User: The target is a DUF2190 domain-containing protein from Alphaproteobacteria, and the sequence may cover just one domain of it. DUF marks a domain of unknown function. The binder is a 63-residue minibinder. Here are both chains.
Target: MPAIQSTYAAQHARWVEGLVLTTEPNVIVTRIAEDAEGVGFGKVCVQGDADNTITDSEPSKKFEGIAVLDATQPNGTYERYASVAVLKKGVVAVQASVAVAKGDAVYFVPATGVLTNVSTNNTLIPNAQWDTSTSGAGLAALRLA
Starting binder: QRRLTEKELQEDRPVMQYMRNLAAYYRERAAAGELTTREAEKFRRKMAAAQQYLEQRRRQQQQ

Predicted structure:
Amino acid sequence: MPAIQSTYAAQHARWVEGLVLTTEPNVIVTRIAEDAEGVGFGKVCVQGDADNTITDSEPSKKFEGIAVLDATQPNGTYERYASVAVLKKGVVAVQASVAVAKGDAVYFVPATGVLTNVSTNNTLIPNAQWDTSTSGAGLAALRLA
Amino acid sequence: QRRLTEKELQEDRPVMQYMRNLAAYYRERAAAGELTTREAEKFRRKMAAAQQYLEQRRRQQQQ
Repeated sequence: MPAIQSTYAAQHARWVEGLVLTTEPNVIVTRIAEDAEGVGFGKVCVQGDADNTITDSEPSKKFEGIAVLDATQPNGTYERYASVAVLKKGVVAVQASVAVAKGDAVYFVPATGVLTNVSTNNTLIPNAQWDTSTSGAGLAALRLA
Repeated sequence: QRRLTEKELQEDRPVMQYMRNLAAYYRERAAAGELTTREAEKFRRKMAAAQQYLEQRRRQQQQ
């Protein structure tokens, strides 16, 4: 008997931050991690100091995308100066900081990149939606259109 | 600004964790003598921005 569950429900147990979740067309660009501490998978990337660099949390800088999981990176993060795969369009597993519902707008805390559906004091990601629901903080699908 | 809801305050915990992790990383680099002036400046900007965010939330909770 074939499974009757949705694709997301059947796969959720294997999600990790930064995992691209669908076979739909993606837009991925390459940027250079500029911060000494590197950038974690599934984290917000904003403009860095140079055109080809990104950082995780400068409030005055524009959103670039979400760092995609790269199993070849040592220690589970992109190190400083690594080439980061940045998802600009597609669906990616990320850590929601609060309960979210499918269809909610996506915001991030501008100083840190913490992802939420709360607009207060936070920066909107244009054309993005939460693509799954959670009952609290946890892994959720973030759709970048 | 009005008082924040419990949900709005929930995300402050991950903000504080971000600040602790960042401070720990940069403290280790400074102790090793490996922290450049530019890196120290960027660390201060990141910490100041996170602290300003939390301060704004605290003011919204006043009285």
What does the site look like?

Expert: It has two characters. One side is acidic, with target Glu34, Asp35, Glu37, Asp49, Asp56 and Glu58 on loops, plus a lone basic Arg80. The other is oilier, with target Val109, Val114 and Thr116 on strands and Val98, Pro110, Ala111 and Val118 on loops. The binder lays two helices across it. All structures and binding outcomes discussed here are outputs of a structure prediction model, not laboratory measurements.

User: Start with p.Tyr25Phe on helix 1. What does Tyr25 do there?

Expert: Binder Tyr25 rests against target Ala36 and Glu37, and its side chain hydrogen-bonds to the backbone of Ala36. With the substitution, computed binding goes up, so Phe25 enters the current lead. The ring keeps both neighbours and only the hydrogen bond disappears. That suggests the hydroxyl is dispensable, though the contacts don't explain the gain.

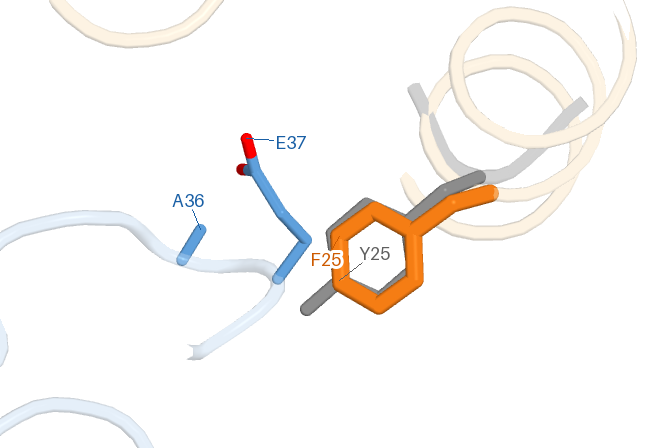
p.Tyr25Phe near target Ala36 and Glu37, with the old side chain in gray, the new one in orange and the target's residues in blue. Only one of the repeated predictions is pictured each time, with dashes for its possible hydrogen bonds; the text counts only contacts that most of the models share.

User: Next door is p.Tyr26Asn. What is at stake?

Expert: Binder Tyr26 lies against target Glu37 and hydrogen-bonds to it. In this mutant, computed binding goes down sharply, and the current lead stands. Asn26 has no lasting contact with the target. It is smaller and lacks a ring, so it probably cannot replace what Tyr offers, but this mutant doesn't separate the ring from the hydrogen bond.

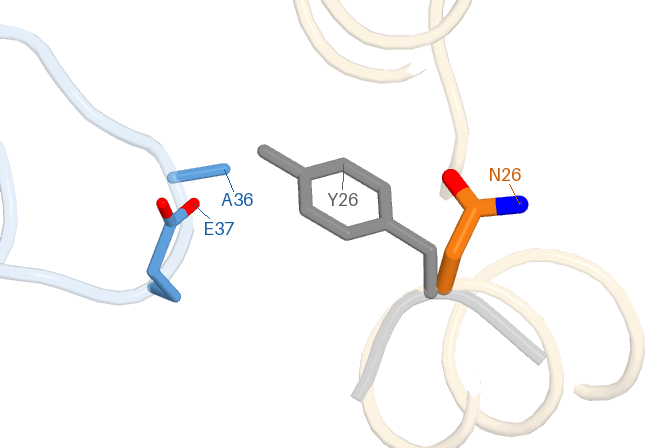
p.Tyr26Asn near target Ala36 and Glu37.

User: On helix 2, what about p.Arg45Tyr?

Expert: Binder Arg45 forms a salt bridge with target Glu58. Swapping it for Tyr leaves computed binding about level, so Arg45 stays. Tyr45 makes no lasting contact, which suggests that this salt bridge contributes little to the prediction.

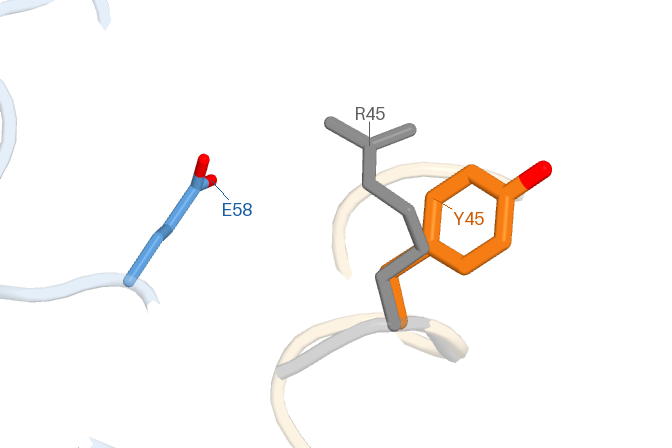
p.Arg45Tyr near target Glu58.

User: Then p.Tyr53Phe, further along helix 2?

Expert: Binder Tyr53 sits against target Val109, Pro110, Asn121 and Asn122, and hydrogen-bonds to Asn122. Computed binding barely moves with Phe, and the lead keeps Tyr53. The new ring still meets Val109 and Asn121 but loses Pro110 and Asn122. The hydroxyl therefore looks optional here.

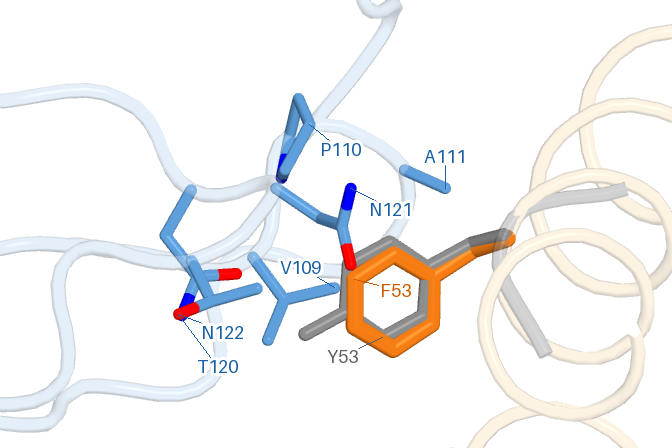
p.Tyr53Phe near target Val109, Pro110, Ala111, Thr120, Asn121 and Asn122.

User: And p.Tyr53Thr at the same position?

Expert: The side chain being replaced is the same Tyr53, with its oily and polar neighbours. This time computed binding goes down by a wide margin, and the substitution is dropped. The model doesn't settle on a trustworthy placement for the mutant, so there are no new contacts to read. Since Phe is tolerated, the likely loss is the large aromatic ring, which Thr lacks.

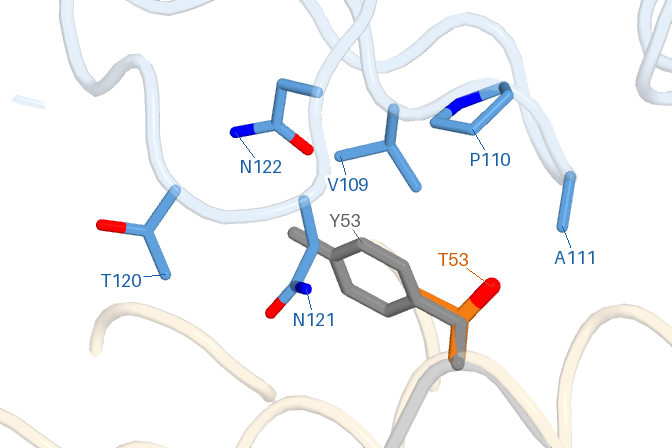
p.Tyr53Thr laid onto the earlier design's pose, near target Val109, Pro110, Ala111, Thr120, Asn121 and Asn122.

User: Now a small residue made larger: p.Ala49Ile. What does Ala49 touch?

Expert: Binder Ala49, on helix 2, nestles against target Pro59 and Ala111. For the Ile mutant, computed binding goes down heavily, so Ala49 remains. Oddly, Ile49 touches the same two residues, and binder Arg38 even gains a salt bridge with target Asp49. The contacts don't account for the drop; crowding by the bulkier side chain is one possible reason.

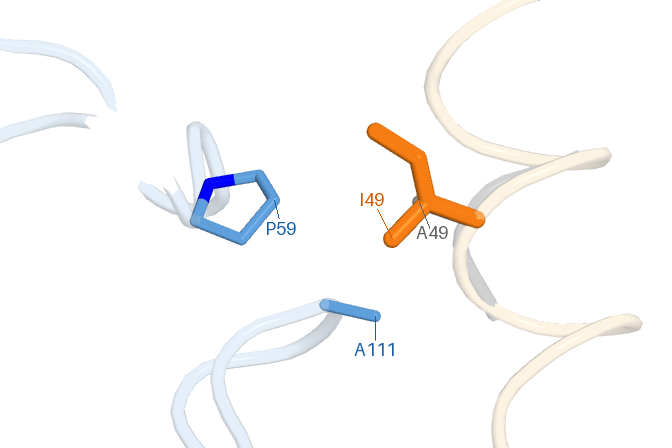
p.Ala49Ile near target Pro59 and Ala111.

User: Back on helix 1, consider p.Glu11Leu. That trades a charge for an oily side chain.

Expert: Binder Glu11 lies along target Thr116 and Val118 and hydrogen-bonds to Asn122. Computed binding goes up with Leu, and the current lead now carries both Phe25 and Leu11. Leu11 keeps Thr116 and Val118 while giving up the hydrogen bond. Elsewhere, binder Arg2 picks up a hydrogen bond to target Thr120, and Arg57 one to Asn121. An uncharged, oily side chain probably suits the neighbourhood of Val118 better.

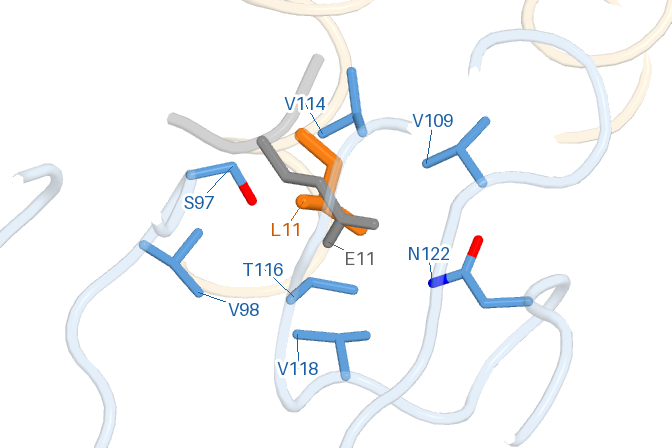
p.Glu11Leu near target Ser97, Val98, Val109, Val114, Thr116, Val118 and Asn122.

User: What happens with p.Leu22Ala?

Expert: Binder Leu22, on helix 1, leans on target Glu37. In the Ala mutant, computed binding goes down, and Leu22 is kept. Ala22 has no lasting target contact, and binder Val15 also lets go of target Thr112. The smaller side chain probably offers too little surface, although other contacts shift as well.

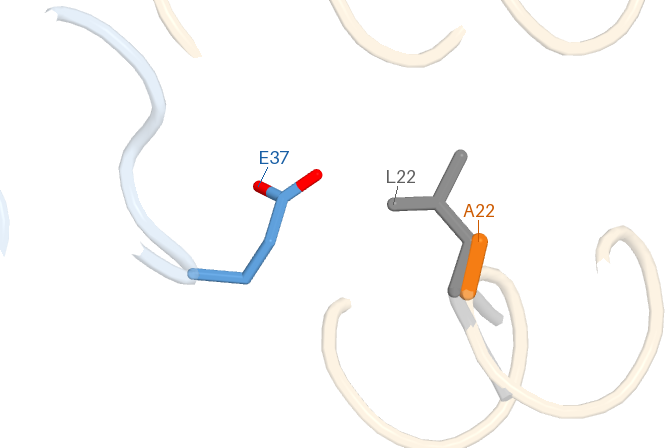
p.Leu22Ala near target Glu37.

User: Position 45 again, this time p.Arg45His?

Expert: Arg45 still holds its salt bridge with target Glu58 in the current lead. Replacing it with His produces no real change in computed binding, so Arg45 stays. His45 hydrogen-bonds to Glu58 instead, while binder Ala49 loses its contact with target Ala111. Along with the Tyr result, this suggests a tolerant position.

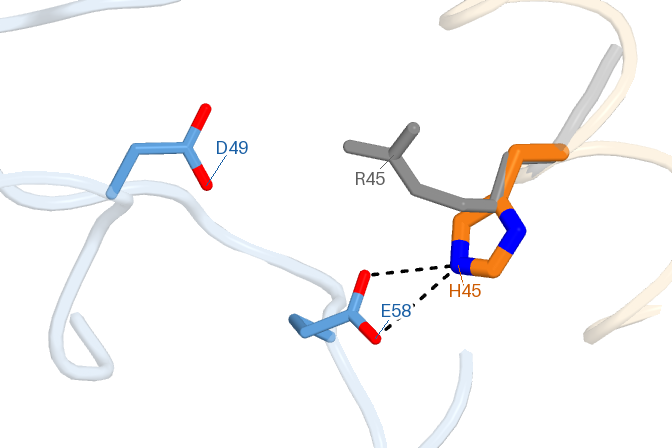
p.Arg45His near target Asp49 and Glu58.

User: Could position 11 carry a positive charge, as in p.Leu11Lys?

Expert: Leu11 now covers target Thr116 and Val118. With Lys, computed binding goes down steeply, and Leu11 is retained. The model gives no reliable placement for this mutant, so its contacts can't be read. A charged side chain is probably a poor match for the oily surface around Val118.

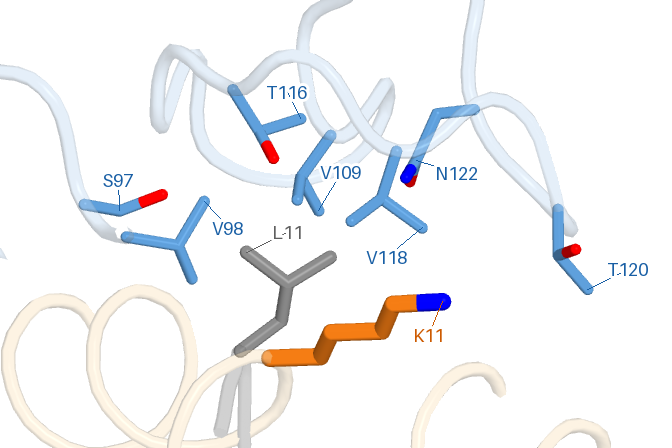
p.Leu11Lys laid onto the earlier design's pose, near target Ser97, Val98, Val109, Thr116, Val118, Thr120 and Asn122.

User: And a polar but uncharged choice, p.Leu11Asn?

Expert: The starting contacts are again target Thr116 and Val118. Computed binding goes down, though less severely than with Lys, and the lead is unchanged. Asn11 still touches both residues and adds a hydrogen bond to Thr116. That bond evidently doesn't compensate, perhaps because Asn is less oily than Leu.

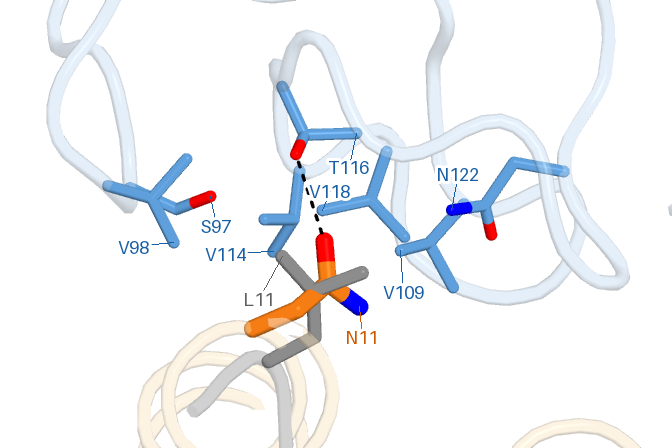
p.Leu11Asn near target Ser97, Val98, Val109, Val114, Thr116, Val118 and Asn122.

User: How about p.Lys7Asn, near the start of helix 1?

Expert: Binder Lys7 lies against target Val98 and Val118, and its side chain hydrogen-bonds to Asn117 and to the backbone of Ala99. The Asn mutant is weaker by prediction: computed binding goes down, and Lys7 stays. Asn7 keeps both hydrogen bonds and Val98 but loses Val118. Binder Arg57 also loses its hydrogen bond to target Asn121. The shorter side chain may simply cover less.

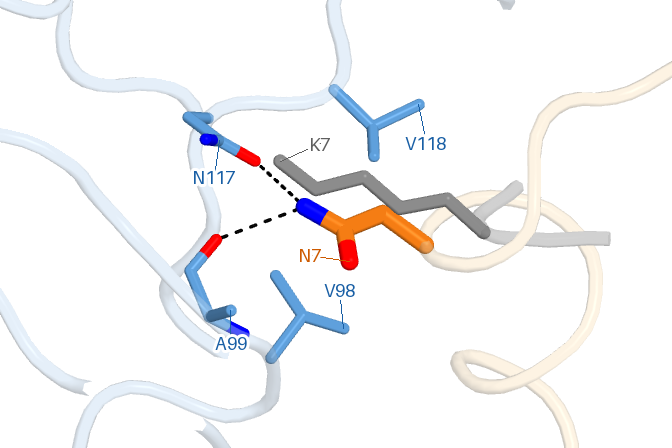
p.Lys7Asn near target Val98, Ala99, Asn117 and Val118.

User: In the middle of helix 1, what does p.Tyr18Leu do?

Expert: Binder Tyr18 touches target Asp56 and Thr112 and hydrogen-bonds to Asp56 and Ser57. Computed binding goes down with Leu, so Tyr18 remains. Leu18 meets Thr112 and Val114 but loses Asp56 and Ser57. Leu has neither a ring nor a hydroxyl, and this mutant alone can't say which one is missed.

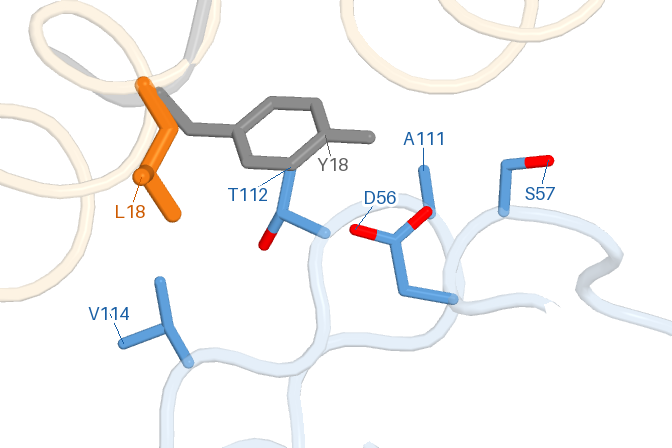
p.Tyr18Leu near target Asp56, Ser57, Ala111, Thr112 and Val114.

User: What if the first substitution is reversed in the current lead, p.Phe25Tyr?

Expert: Phe25 rests on target Ala36 and Glu37. Putting Tyr back leaves computed binding roughly where it was, and the lead keeps Phe25. Tyr25 regains the hydrogen bond to the backbone of Ala36, apparently without benefit. So the earlier advantage of Phe doesn't clearly persist now that Leu11 is present.

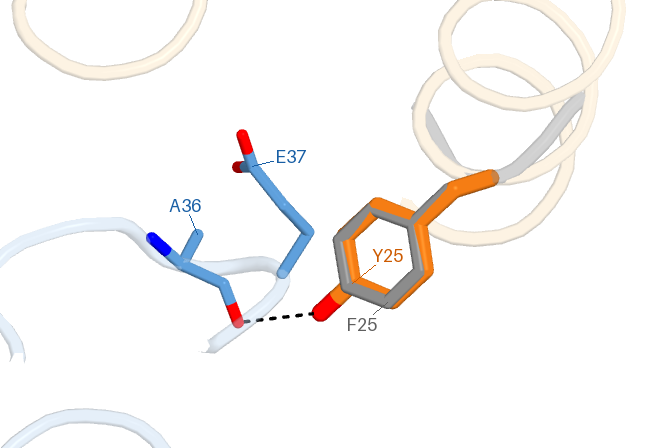
p.Phe25Tyr near target Ala36 and Glu37.

User: Does position 25 need a ring at all? Try p.Phe25Ala.

Expert: The ring's neighbours are again target Ala36 and Glu37. Even with Ala, computed binding stays about even, and Phe25 is kept. Ala25 only grazes Glu37, and binder Tyr26 loses its contacts with Glu37. Meanwhile, binder Arg29 gains a hydrogen bond to the backbone of target Ala36. Such rearrangements may offset the lost ring.

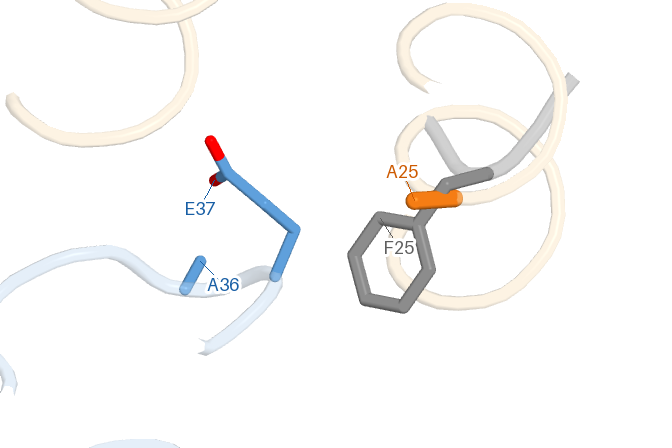
p.Phe25Ala near target Ala36 and Glu37.

User: And p.Glu8Ala, which removes a charge from helix 1?

Expert: Binder Glu8 sits by target Val118 and hydrogen-bonds to Thr120. Computed binding holds steady in the Ala mutant, and Glu8 stays in the lead. Ala8 has only a slight touch on Val118, and binder Arg2 loses its own hydrogen bond to Thr120. Neither polar contact with Thr120 seems critical to the prediction.

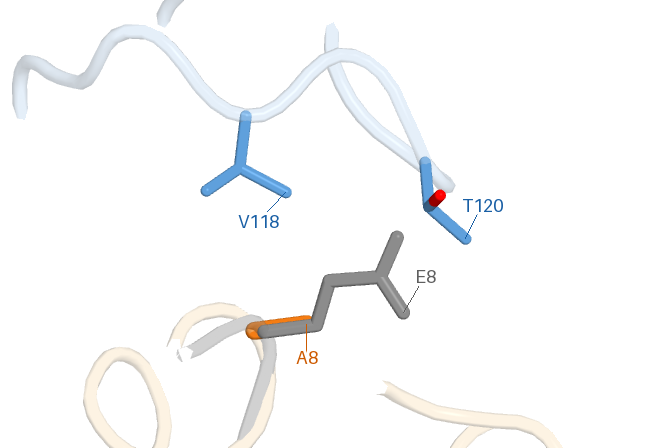
p.Glu8Ala near target Val118 and Thr120.

User: Returning to position 18, what about p.Tyr18Phe?

Expert: Tyr18 has the same contacts as before: target Asp56 and Thr112, with hydrogen bonds to Asp56 and Ser57. For Phe, computed binding is essentially unchanged, and Tyr18 is retained. Phe18 touches only Thr112. Because Phe also loses the hydrogen bonds yet holds level where Leu falls, the ring probably matters more than the hydroxyl.

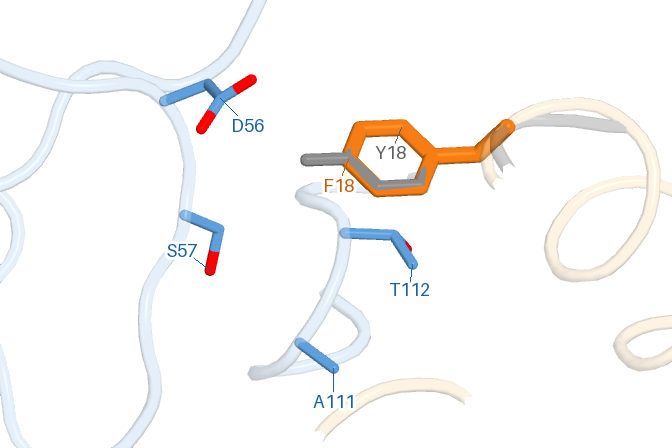
p.Tyr18Phe near target Asp56, Ser57, Ala111 and Thr112.

User: So which design comes out best overall?

Expert: The lead with p.Tyr25Phe and p.Glu11Leu. Its computed binding is far above that of the starting design, and its predicted interface is confident.
Best binder: QRRLTEKELQLDRPVMQYMRNLAAFYRERAAAGELTTREAEKFRRKMAAAQQYLEQRRRQQQQ

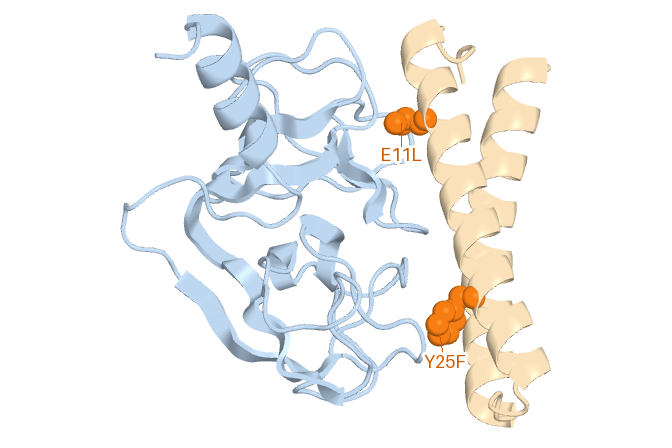
The whole final complex, with the target in pale blue, the binder in pale orange and the side chains that differ from the start as orange spheres.

User: What does this target want from a binder?

Expert: The predictions favor an oily side chain at position 11, over target Thr116 and Val118: Leu beats Glu, Asn and, most clearly, Lys. They favor aromatic rings at positions 18 and 53, where Phe matches Tyr but Leu at 18 and Thr at 53 lose ground. At 26, keep Tyr rather than Asn, though the reason is unsettled, since Tyr26 can lose its Glu37 contacts in the Ala25 mutant without a drop.

Keep a side chain larger than Ala at 22, a small one at 49 rather than Ile, and the long Lys at 7 rather than Asn. Positions 8, 25 and 45 look tolerant in the current lead, so they are reasonable places to adjust other properties. Binder Lys42 and Lys46 form salt bridges with the target's acidic loops, a sensible match of charge, but neither was varied, so their importance is open.

Above all, avoid putting charge at position 11, trading away the rings at 18 and 53, or adding bulk at 49. And don't judge a substitution by hydrogen bonds alone: several disappear here at no predicted cost, while Asn11 gains one and still falls behind.